# Nanobody swaps against a Roadblock/LAMTOR2 domain-containing protein from Candidatus Lokiarchaeota archaeon

Target sequence: MKDVINSTQICNFLDDVEHNFPNFVAAVISDSDGLPIGSKIPKGFQYQENILALEAITREKGFLENSNYIKVKVALNEDKSVRLLLLLNKPKNYLNGFKNLKRIVQRQMLF

Starting nanobody, numbered sequentially from its first residue: QVQLVESGGGVVQPGRSLRLSCAASGSNFIILGMGWYRQAPGKQRELVASINGDSGSTNYADSVKGRFTISRDNSKNTMYLQMNSLKPEDTAVYYCYAYALVEIDDPVFELDTYWGQGTQVTVSS

Co-folded model of the target and the binder:
């Protein structure tokens, strides 16, 4: 049984990410096959979780063409088999959020 | 994109010094941390030293503490590794790396680790 990662720990990780971005819109964690591991998405959002999970692993042109969101793509582990997509509205002070995001990603032991 | 270029490697006698440099260049990037790994023939890559891009906080492998000093010139996006009292066991390819936030497309950003191609350091009597 894979009990190293559970839904509570994933939710806490995504909550930490959200709290460091006042302009937060959504986040999805995806495996290397584009399957969602966890997400934080507003109710009624225009993009479904599976599309966002595919976007998270797409390096260049993705499935969210012409969206107004800033897309941040982050490897969460050394072999880059787990990736985070973070969607933001245009930020006022986004550099501090990214410094904190680096810290959050480097300190987590989940992935 | 960001490119990392190492320099300063070479062949030296035991007890001598070398200074490695790693310059980050490119467009639309912010360095959040940098460091050095090394790999000797037949061995796994190991961390040598790292420096936080913001605070200047440093970390060293036990095998190099007191002999190596990492530093950074933020105005030039350049990191240095001063290697004193070199020993034959320091012989390796030294790789610089950077944790960087890079705009890879508008408005797409990637937070990832980037690697240089390496510079050879050989310490032989």
């Amino acid at each position: 049984m894979k009990d190293v990662i559970n839904s509570t720990q994933i939710c806490n990780f995504l909550d930490d990410v959200e709290h460091n971005f006042p302009n937060f819109v959504a986040a999805v964690i995806s495996d290397s096959d584009g399957l969602p591991i966890g997400s934080k998405i507003p109710k009624g959002f225009q993009y479904q979780e599976n599309i966002l999970a595919l976007e998270a692993i797409t390096r260049e042109k993705g499935f969210l063409e012409n969206s107004n969101y800033i897309k941040v793509k982050v490897a969460l582990n050394e072999d880059k088999s787990v990736r985070l997509l973070l969607l933001l509205n245009k930020p006022k002070n986004y550099l501090n959020g990214f410094k904190n995001l680096k810290r959050i990603v480097q300190r987590q032991m989940l992935f | 994109q960001v490119q990392l270029v190492e320099s300063g490697g070479g062949v030296v006698q035991p007890g001598r010094s070398l200074r490695l440099s790693c310059a980050a260049s490119g467009s639309n990037f912010i360095i959040l941390g940098m460091g050095w790994y090394r790999q000797a023939p037949g061995k796994q890559r190991e961390l040598v030293a790292s420096i936080n891009g913001d605070s200047g906080s440093t970390n060293y492998a036990d095998s190099v503490k007191g002999r190596f000093t990492i530093s950074r010139d933020n105005s030039k996006n350049t990191m240095y590794l001063q290697m004193n009292s070199l020993k034959p066991e320091d012989t390796a390819v030294y790789y610089c790396y950077a944790y960087a936030l890079v705009e890879i497309d508008d408005p797409v950003f990637e937070l990832d680790t980037y690697w240089g191609q390496g510079t050879q350091v050989t310490v032989s009597s």

The structures and binding calls below all came from computational prediction; nothing was measured in a laboratory.

## The CDR3 strand and the helix around K102

Round 1 combined three CDR3 swaps: I104V, P107I and D112Y. In the starting design, the first baseline, I104 packed on the target's R59, P107 paired backbone to backbone with strand residue K71, and D112 formed a salt bridge with K80 in a loop. The predicted binding call was much weakened relative to the baseline, which stayed as it was. The model gave no pose reliable enough to read new contacts from. Losing the negative charge opposite K80 may have contributed, but the three swaps could not be separated.

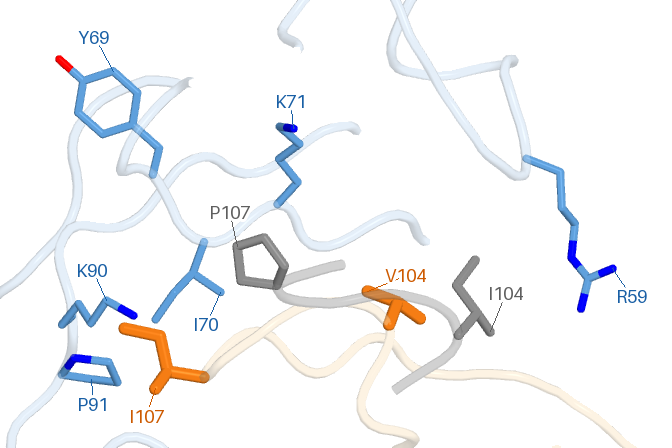
Close-up of P107I and I104V laid onto the earlier design's pose, with the old side chains gray, the new ones orange and target residues R59, Y69, I70, K71, K90 and P91 blue. Throughout, dashed lines are the polar contacts of just the one model drawn; the text follows the consensus of the predictions, so the two can differ.

Round 2 tested Y99W in CDR3. Y99 packed on K102, a lysine on a target helix. From what the model said, the swap likely diminished binding, and the baseline was kept. W99 still packed on K102, so the contacts did not explain the drop.

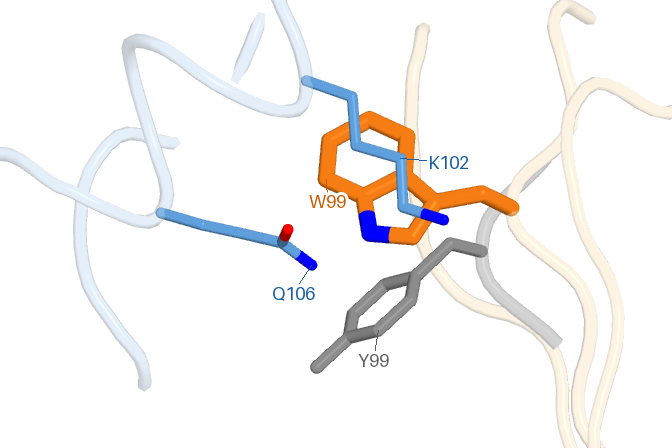
Close-up of Y99W, old side chain gray and new one orange, with the target's K102 and Q106 in blue.

Round 3 tested G33I in CDR1. G33 had no side chain to offer and made only slight contact with K102. Per the model, G33I probably did not alter affinity for the target, and the baseline did not change. I33 touched K102 just as lightly. Nearby, the binder's L32 now packed on the target's L95, and the Y99 side chain hydrogen-bonded to the backbone of F98 and K102, while D54 no longer packed on K99. These gains and the loss may have roughly cancelled.

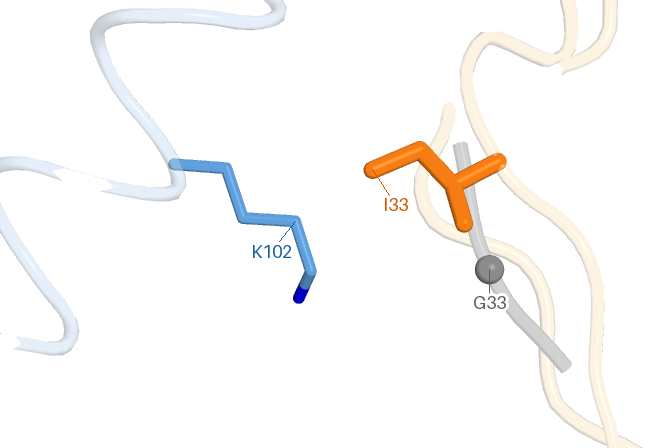
Close-up of G33I, with the original position gray, the new side chain orange and the target's K102 blue.

Round 4 returned to position 107 with P107N alone. P107's listed contact was the backbone pairing with K71. The predicted binding call was improved relative to the baseline, so N107 was carried forward. The pairing with K71 was unchanged, so the contact list did not account for the gain. One possible reason is that asparagine is polar and less rigid than proline.

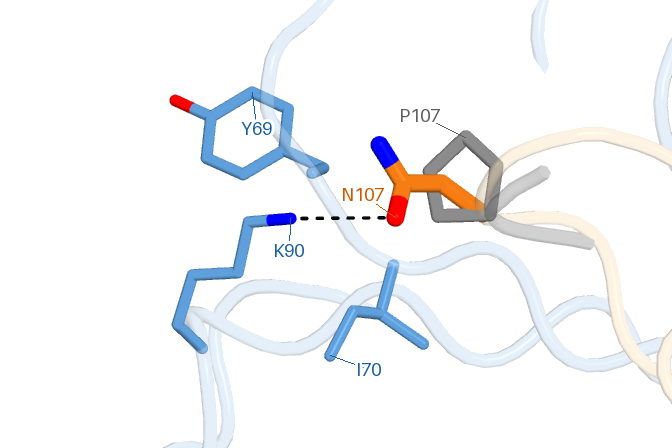
Close-up of P107N, old side chain gray and new one orange, with the target's Y69, I70 and K90 in blue.

## K99 and its surroundings

Round 5 tested D54H in CDR2. D54 packed on the helix residue K99 and formed a salt bridge with it. From what the model said, D54H likely diminished binding, and the baseline held. H54 still packed on K99, but the salt bridge was gone. Histidine carries no negative charge to answer the lysine, which probably explains the loss.

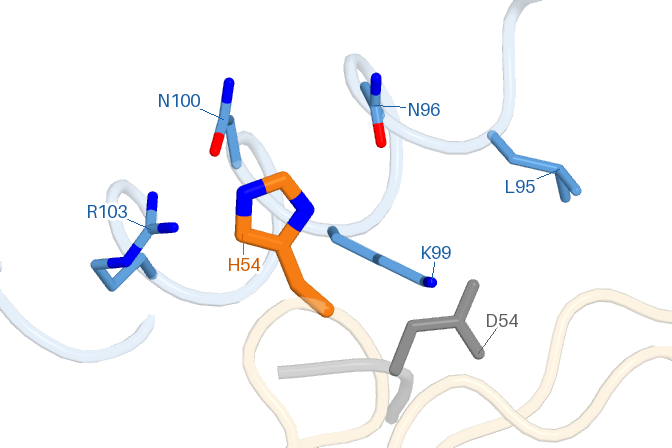
Close-up of D54H, old side chain gray and new one orange, with the target's L95, N96, K99, N100 and R103 in blue.

Round 6 joined I30L in CDR1, D54L in CDR2 and Y99W in CDR3. I30 packed on the target's L95, D54 held its salt bridge with K99, and Y99 packed on K102. Per the model, the trio probably lowered affinity for the target, and none of it was kept. L30 and W99 preserved the earlier packing, and L54 spread over L95, N96 and K99. The lost charge at position 54 is a plausible cause, though the round did not isolate it.

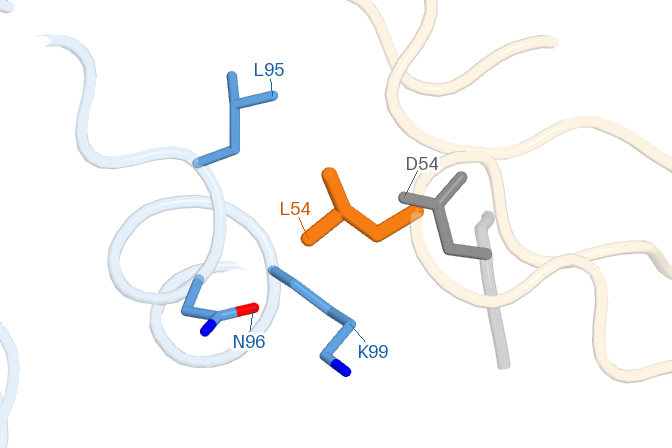
Close-up of D54L, old side chain gray and new one orange, with the target's L95, N96 and K99 in blue.

Round 7 tested L111F in CDR3. L111 paired through its backbone with strand residue K73 and packed on the target's V74 and L101. The predicted binding call was much weakened relative to the baseline, which remained in place. Yet F111 kept all of those contacts and added packing on F98 and K102. The binder's L32 also gained a backbone hydrogen bond to K102, and E110 gained a salt bridge with R83. The contacts therefore did not explain the result; the larger aromatic ring may have been too bulky for the site.

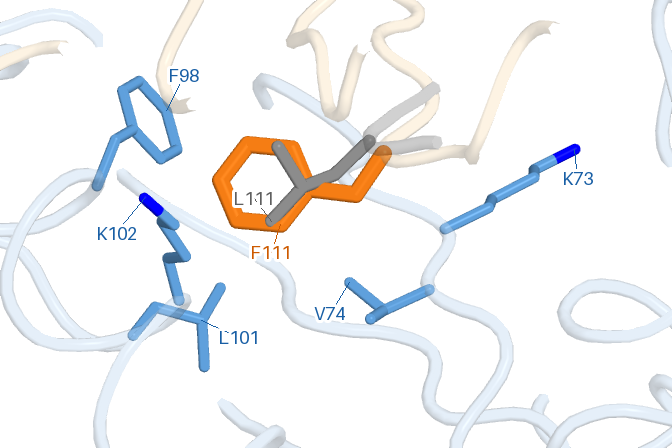
Close-up of L111F, old side chain gray and new one orange, with the target's K73, V74, F98, L101 and K102 in blue.

Round 8 went back to CDR2 with D54G, again replacing the residue that packed on K99 and bridged to it. From what the model said, this swap likely diminished binding, and D54 was retained. G54 made only faint contact with K99. With no side chain, glycine could supply neither the charge nor the packing.

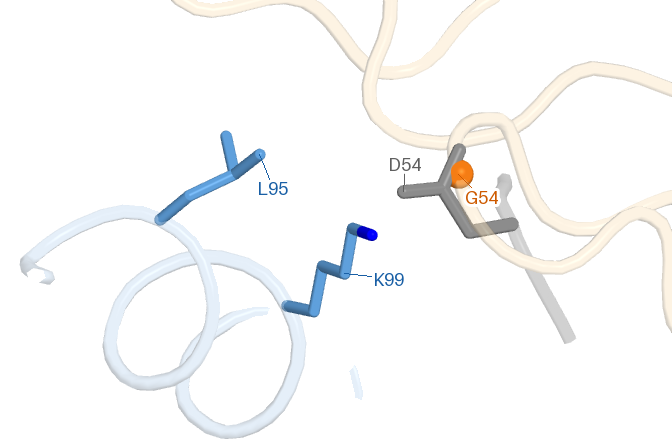
Close-up of D54G, with the old side chain gray, the new residue orange and the target's L95 and K99 blue.

## K80 and the loop at E60

Round 9 tested D112Y by itself. D112, near the end of CDR3, formed a salt bridge with the target's K80. Per the model, D112Y probably lowered affinity for the target by a large margin, and the baseline was unchanged. Y112 replaced the salt bridge with a hydrogen bond to K80. A neutral side chain was probably a poor substitute for a negative one beside this lysine.

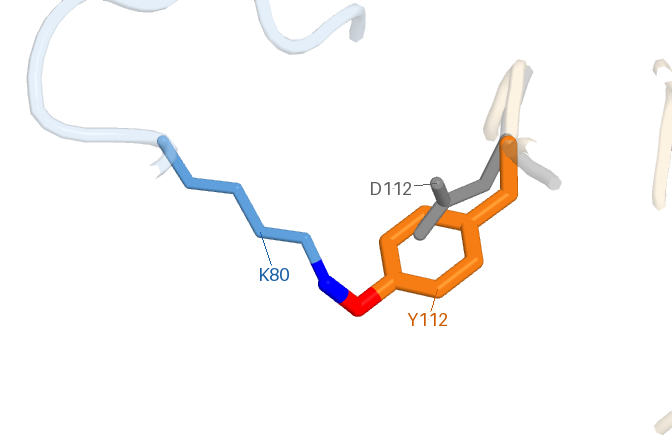
Close-up of D112Y, old side chain gray and new one orange, with the target's K80 in blue.

Round 10 tested D105R in CDR3. D105 made only slight contact with the target's E60, a residue of the same charge. The predicted binding call was improved relative to the baseline, and R105 was carried forward alongside N107. The arginine side chain hydrogen-bonded to the backbone of R59 and E60, packed on E60 and formed a salt bridge with E65. It also sat near K73, another positive charge. Replacing a negative charge with a positive one beside acidic E60 and E65 probably outweighed that drawback.

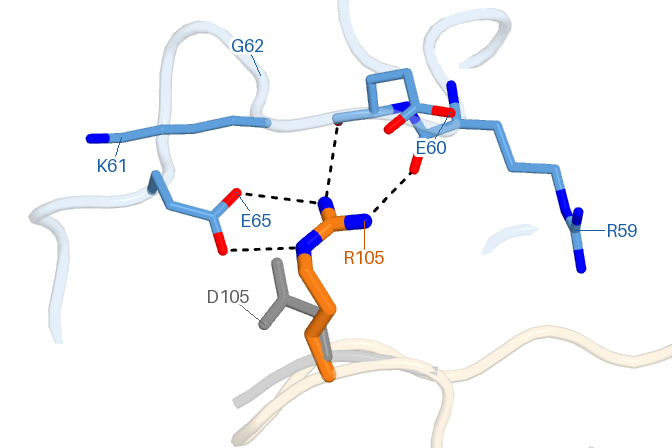
Close-up of D105R, old side chain gray and new one orange, with the target's R59, E60, K61, G62 and E65 in blue.

Round 11 tested D112M. In the current baseline, D112 packed on K80 as well as forming the salt bridge with it. From what the model said, D112M likely diminished binding, and D112 stayed. M112 packed on K80 and on strand residue A75, but could not form the salt bridge. Greasy contact seems not to have made up for the missing charge.

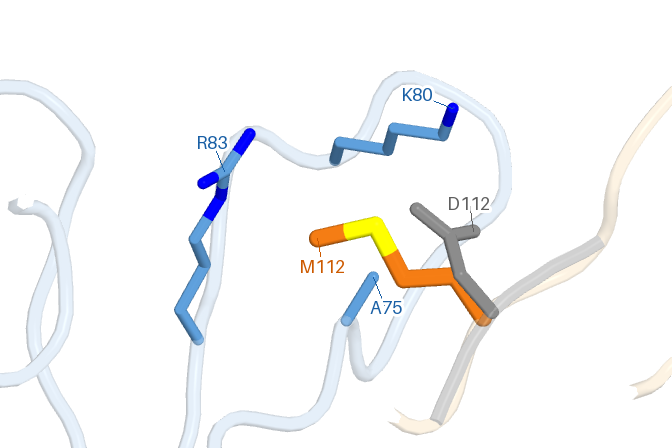
Close-up of D112M, old side chain gray and new one orange, with the target's A75, K80 and R83 in blue.

## CDR3 between the helix, R59 and the strand

Round 12 combined N52K in CDR2 with L101I and I104D in CDR3. N52 lightly touched K102, the binder's L101 packed on F98, and I104 made slight contact with R59. Per the model, the set probably lowered affinity for the target, and did so strongly, so all three swaps were dropped. K52 had no lasting contact, I101 still packed on F98, and D104 still only grazed R59. N107 gained packing on I70, while E110 lost its packing on R59. A new positive charge near the target's lysines may have hurt, but no single swap could be blamed.

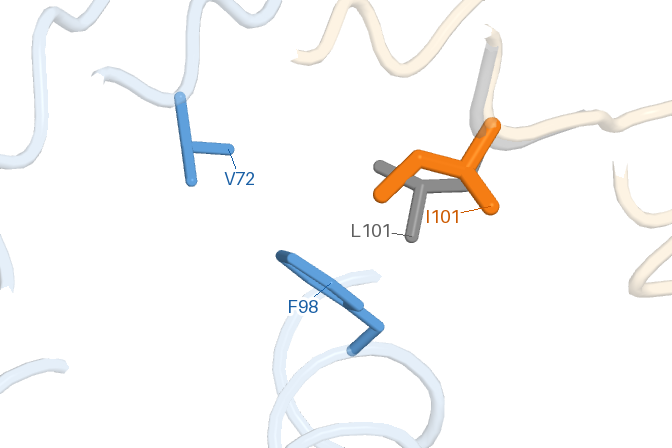
Close-up of the binder's L101I, old side chain gray and new one orange, with the target's V72 and F98 in blue.

Round 13 combined three CDR3 swaps: Y99R, R105S and E110W. Y99 packed on K102, R105 held its contacts with R59, E60 and E65, and E110 packed on R59 and formed a salt bridge with it. The predicted binding call was much weakened relative to the baseline, which was kept. R99 only brushed V74 and Q106, S105 had no stable contact, and W110 packed on R59, K73 and R83. Elsewhere, I104 packed on R59 and N107 on I70, but the binder's L111 came off the target's L101. The loss of two salt bridges is a likely contributor, with the individual shares unknown.

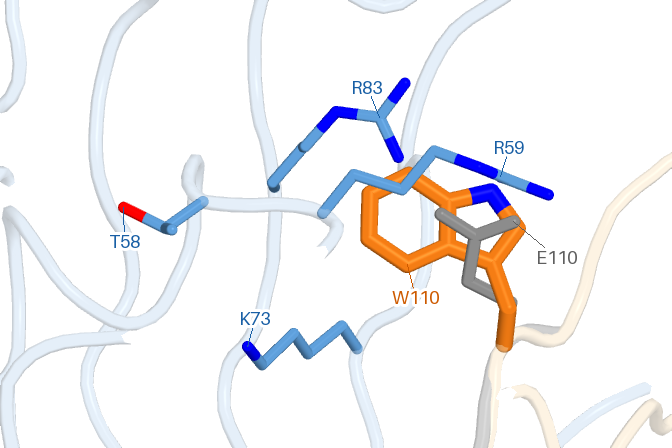
Close-up of E110W, old side chain gray and new one orange, with the target's T58, R59, K73 and R83 in blue.

Round 14 tested F109Y in CDR3. F109 packed on strand residues I70 and V72, and its backbone paired with K71 and K73. From what the model said, F109Y likely had no effect on binding, and the baseline stayed put. Y109 preserved all of this and added packing on, and a hydrogen bond to, K92. Tyrosine kept the aromatic ring, which may be why the swap was tolerated; the additional contact brought no predicted gain.

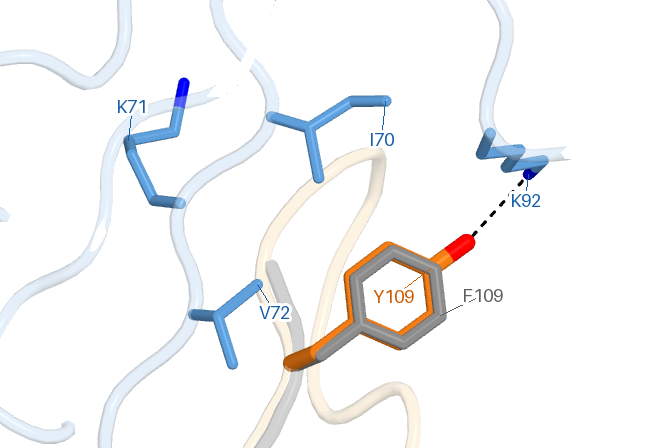
Close-up of F109Y, old side chain gray and new one orange, with the target's I70, K71, V72 and K92 in blue.

Round 15 tested N107Q. N107 paired through its backbone with K71. Per the model, N107Q probably lowered affinity for the target, and N107 was retained. Q107 kept the backbone pairing, but R105 lost its salt bridge with E65. Glutamine is also polar but longer, so size may matter here.

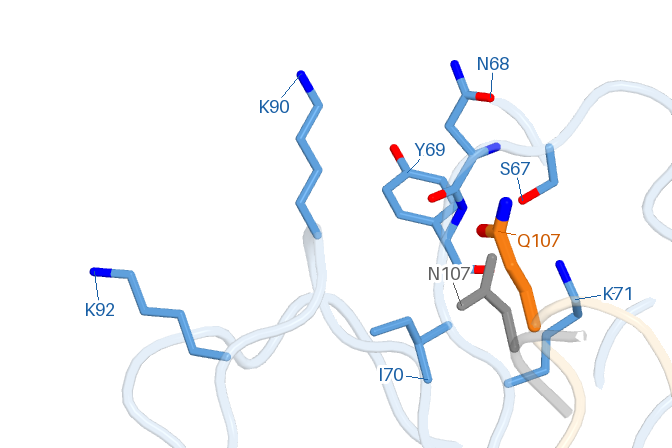
Close-up of N107Q, old side chain gray and new one orange, with the target's S67, N68, Y69, I70, K71, K90 and K92 in blue.

## Across the helix, strand and loop

Round 16 combined L32I in CDR1 with V108L and L111M in CDR3. L32 packed on K102, V108 packed on K71 and K73, and L111 paired with K73 while packing on V74 and the target's L101. The predicted binding call was weakened relative to the baseline, and no swap was adopted. I32 reached F98, K99 and K102, L108 kept its packing, and M111 kept its contacts while adding F98 and K102. I30 lost its packing on L95, and R105 moved away from K73. The broader packing did not explain the decline, nor did the round show which swap caused it.

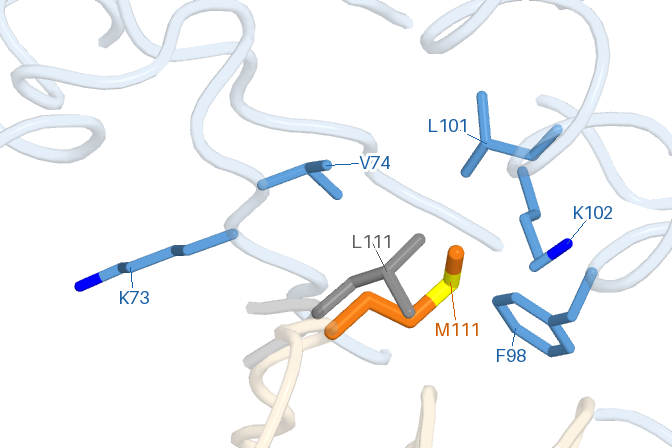
Close-up of L111M, old side chain gray and new one orange, with the target's K73, V74, F98, L101 and K102 in blue.

Round 17 tested R105L. R105 hydrogen-bonded to the backbone of R59 and E60, packed on E60 and bridged to E65. From what the model said, R105L likely diminished binding, so R105 stayed. L105 packed on E60 but made none of the polar contacts, and E110 stopped packing on R59. An uncharged side chain could not answer E65, the probable reason for the loss.

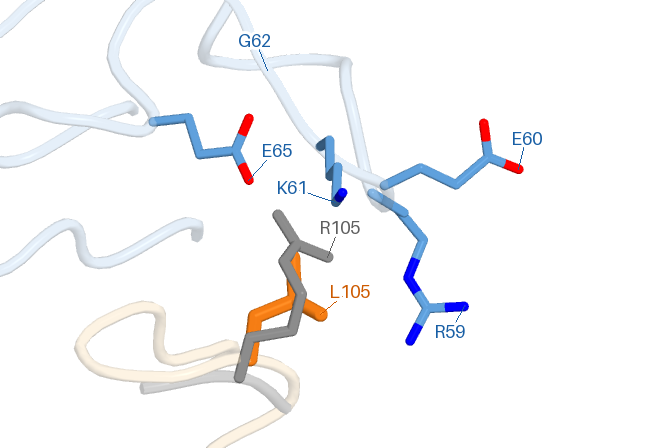
Close-up of R105L, old side chain gray and new one orange, with the target's R59, E60, K61, G62 and E65 in blue.

Round 18 joined G33I in CDR1 with Y99W and F109Y in CDR3. G33 barely met K102, Y99 packed on K102, and F109 packed on I70 and V72 while pairing with K71 and K73. Per the model, the combination probably boosted affinity for the target, and all three swaps entered the baseline. I33 packed on K99, W99 packed on K102 and hydrogen-bonded through its side chain to the backbone of F98, and Y109 added packing on K92. L32 shifted from K102 to L95 and K99, and L111 gained F98. I30 lost L95, and D54 lost its packing on K99. More packing along the helix may have helped, but the credit belongs to the set.

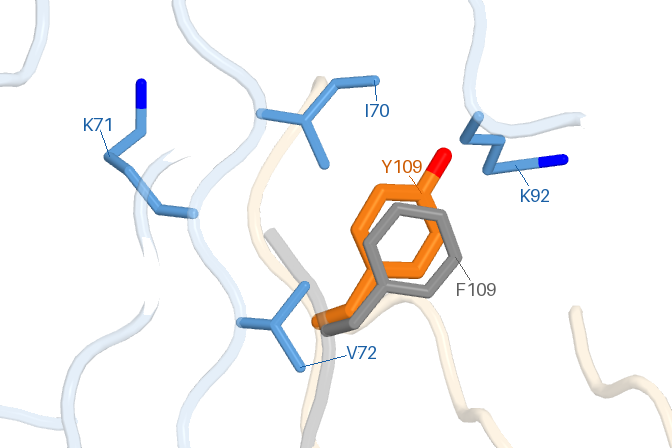
Close-up of F109Y in the three-swap design, old side chain gray and new one orange, with the target's I70, K71, V72 and K92 in blue.

## The final design

The best design carried G33I, Y99W, D105R, N107 in place of P107, and F109Y. Its predicted binding was far better than that of the starting nanobody, and its modelled interface was confident.

Final nanobody: QVQLVESGGGVVQPGRSLRLSCAASGSNFIILIMGWYRQAPGKQRELVASINGDSGSTNYADSVKGRFTISRDNSKNTMYLQMNSLKPEDTAVYYCYAWALVEIRDNVYELDTYWGQGTQVTVSS

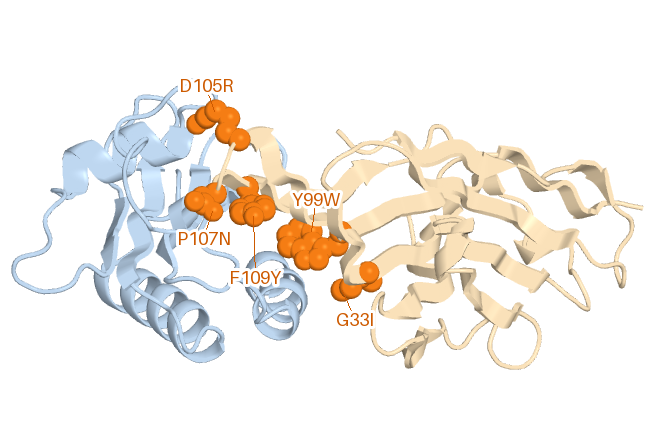
The whole final complex, with the target pale blue, the binder pale orange and the side chains that differ from the start shown as orange spheres.

## What this target favors in a binder

The predictions favored matching charge along a target surface rich in lysine. Position 54 wanted aspartate facing K99, and position 112 wanted aspartate facing K80: every replacement tested alone at either site was predicted to weaken binding. Position 105 favored arginine near E60 and E65, with leucine a poor substitute. E110, which bridged to R59, looks worth keeping, although it was replaced only in a combination.

CDR3 also carried the backbone pairing with K71 and K73. Within that stretch, position 107 favored asparagine over both proline and the longer glutamine. Position 109 accepted either phenylalanine or tyrosine over I70 and V72. Position 111 favored leucine; phenylalanine was much worse despite making more contacts, and methionine was tried only within a losing set.

Against the helix, I33 and W99 belonged to the best design, but neither improved the prediction alone: isoleucine was neutral and tryptophan was worse. Their value seems to depend on context, and they are best considered together with Y109. The evidence on positions 30, 32, 52, 101, 104 and 108 came only from combinations, so it supports caution more than a rule.

The predictions advise against giving up a salt bridge for greasy packing, enlarging L111, or judging a swap by its number of contacts alone.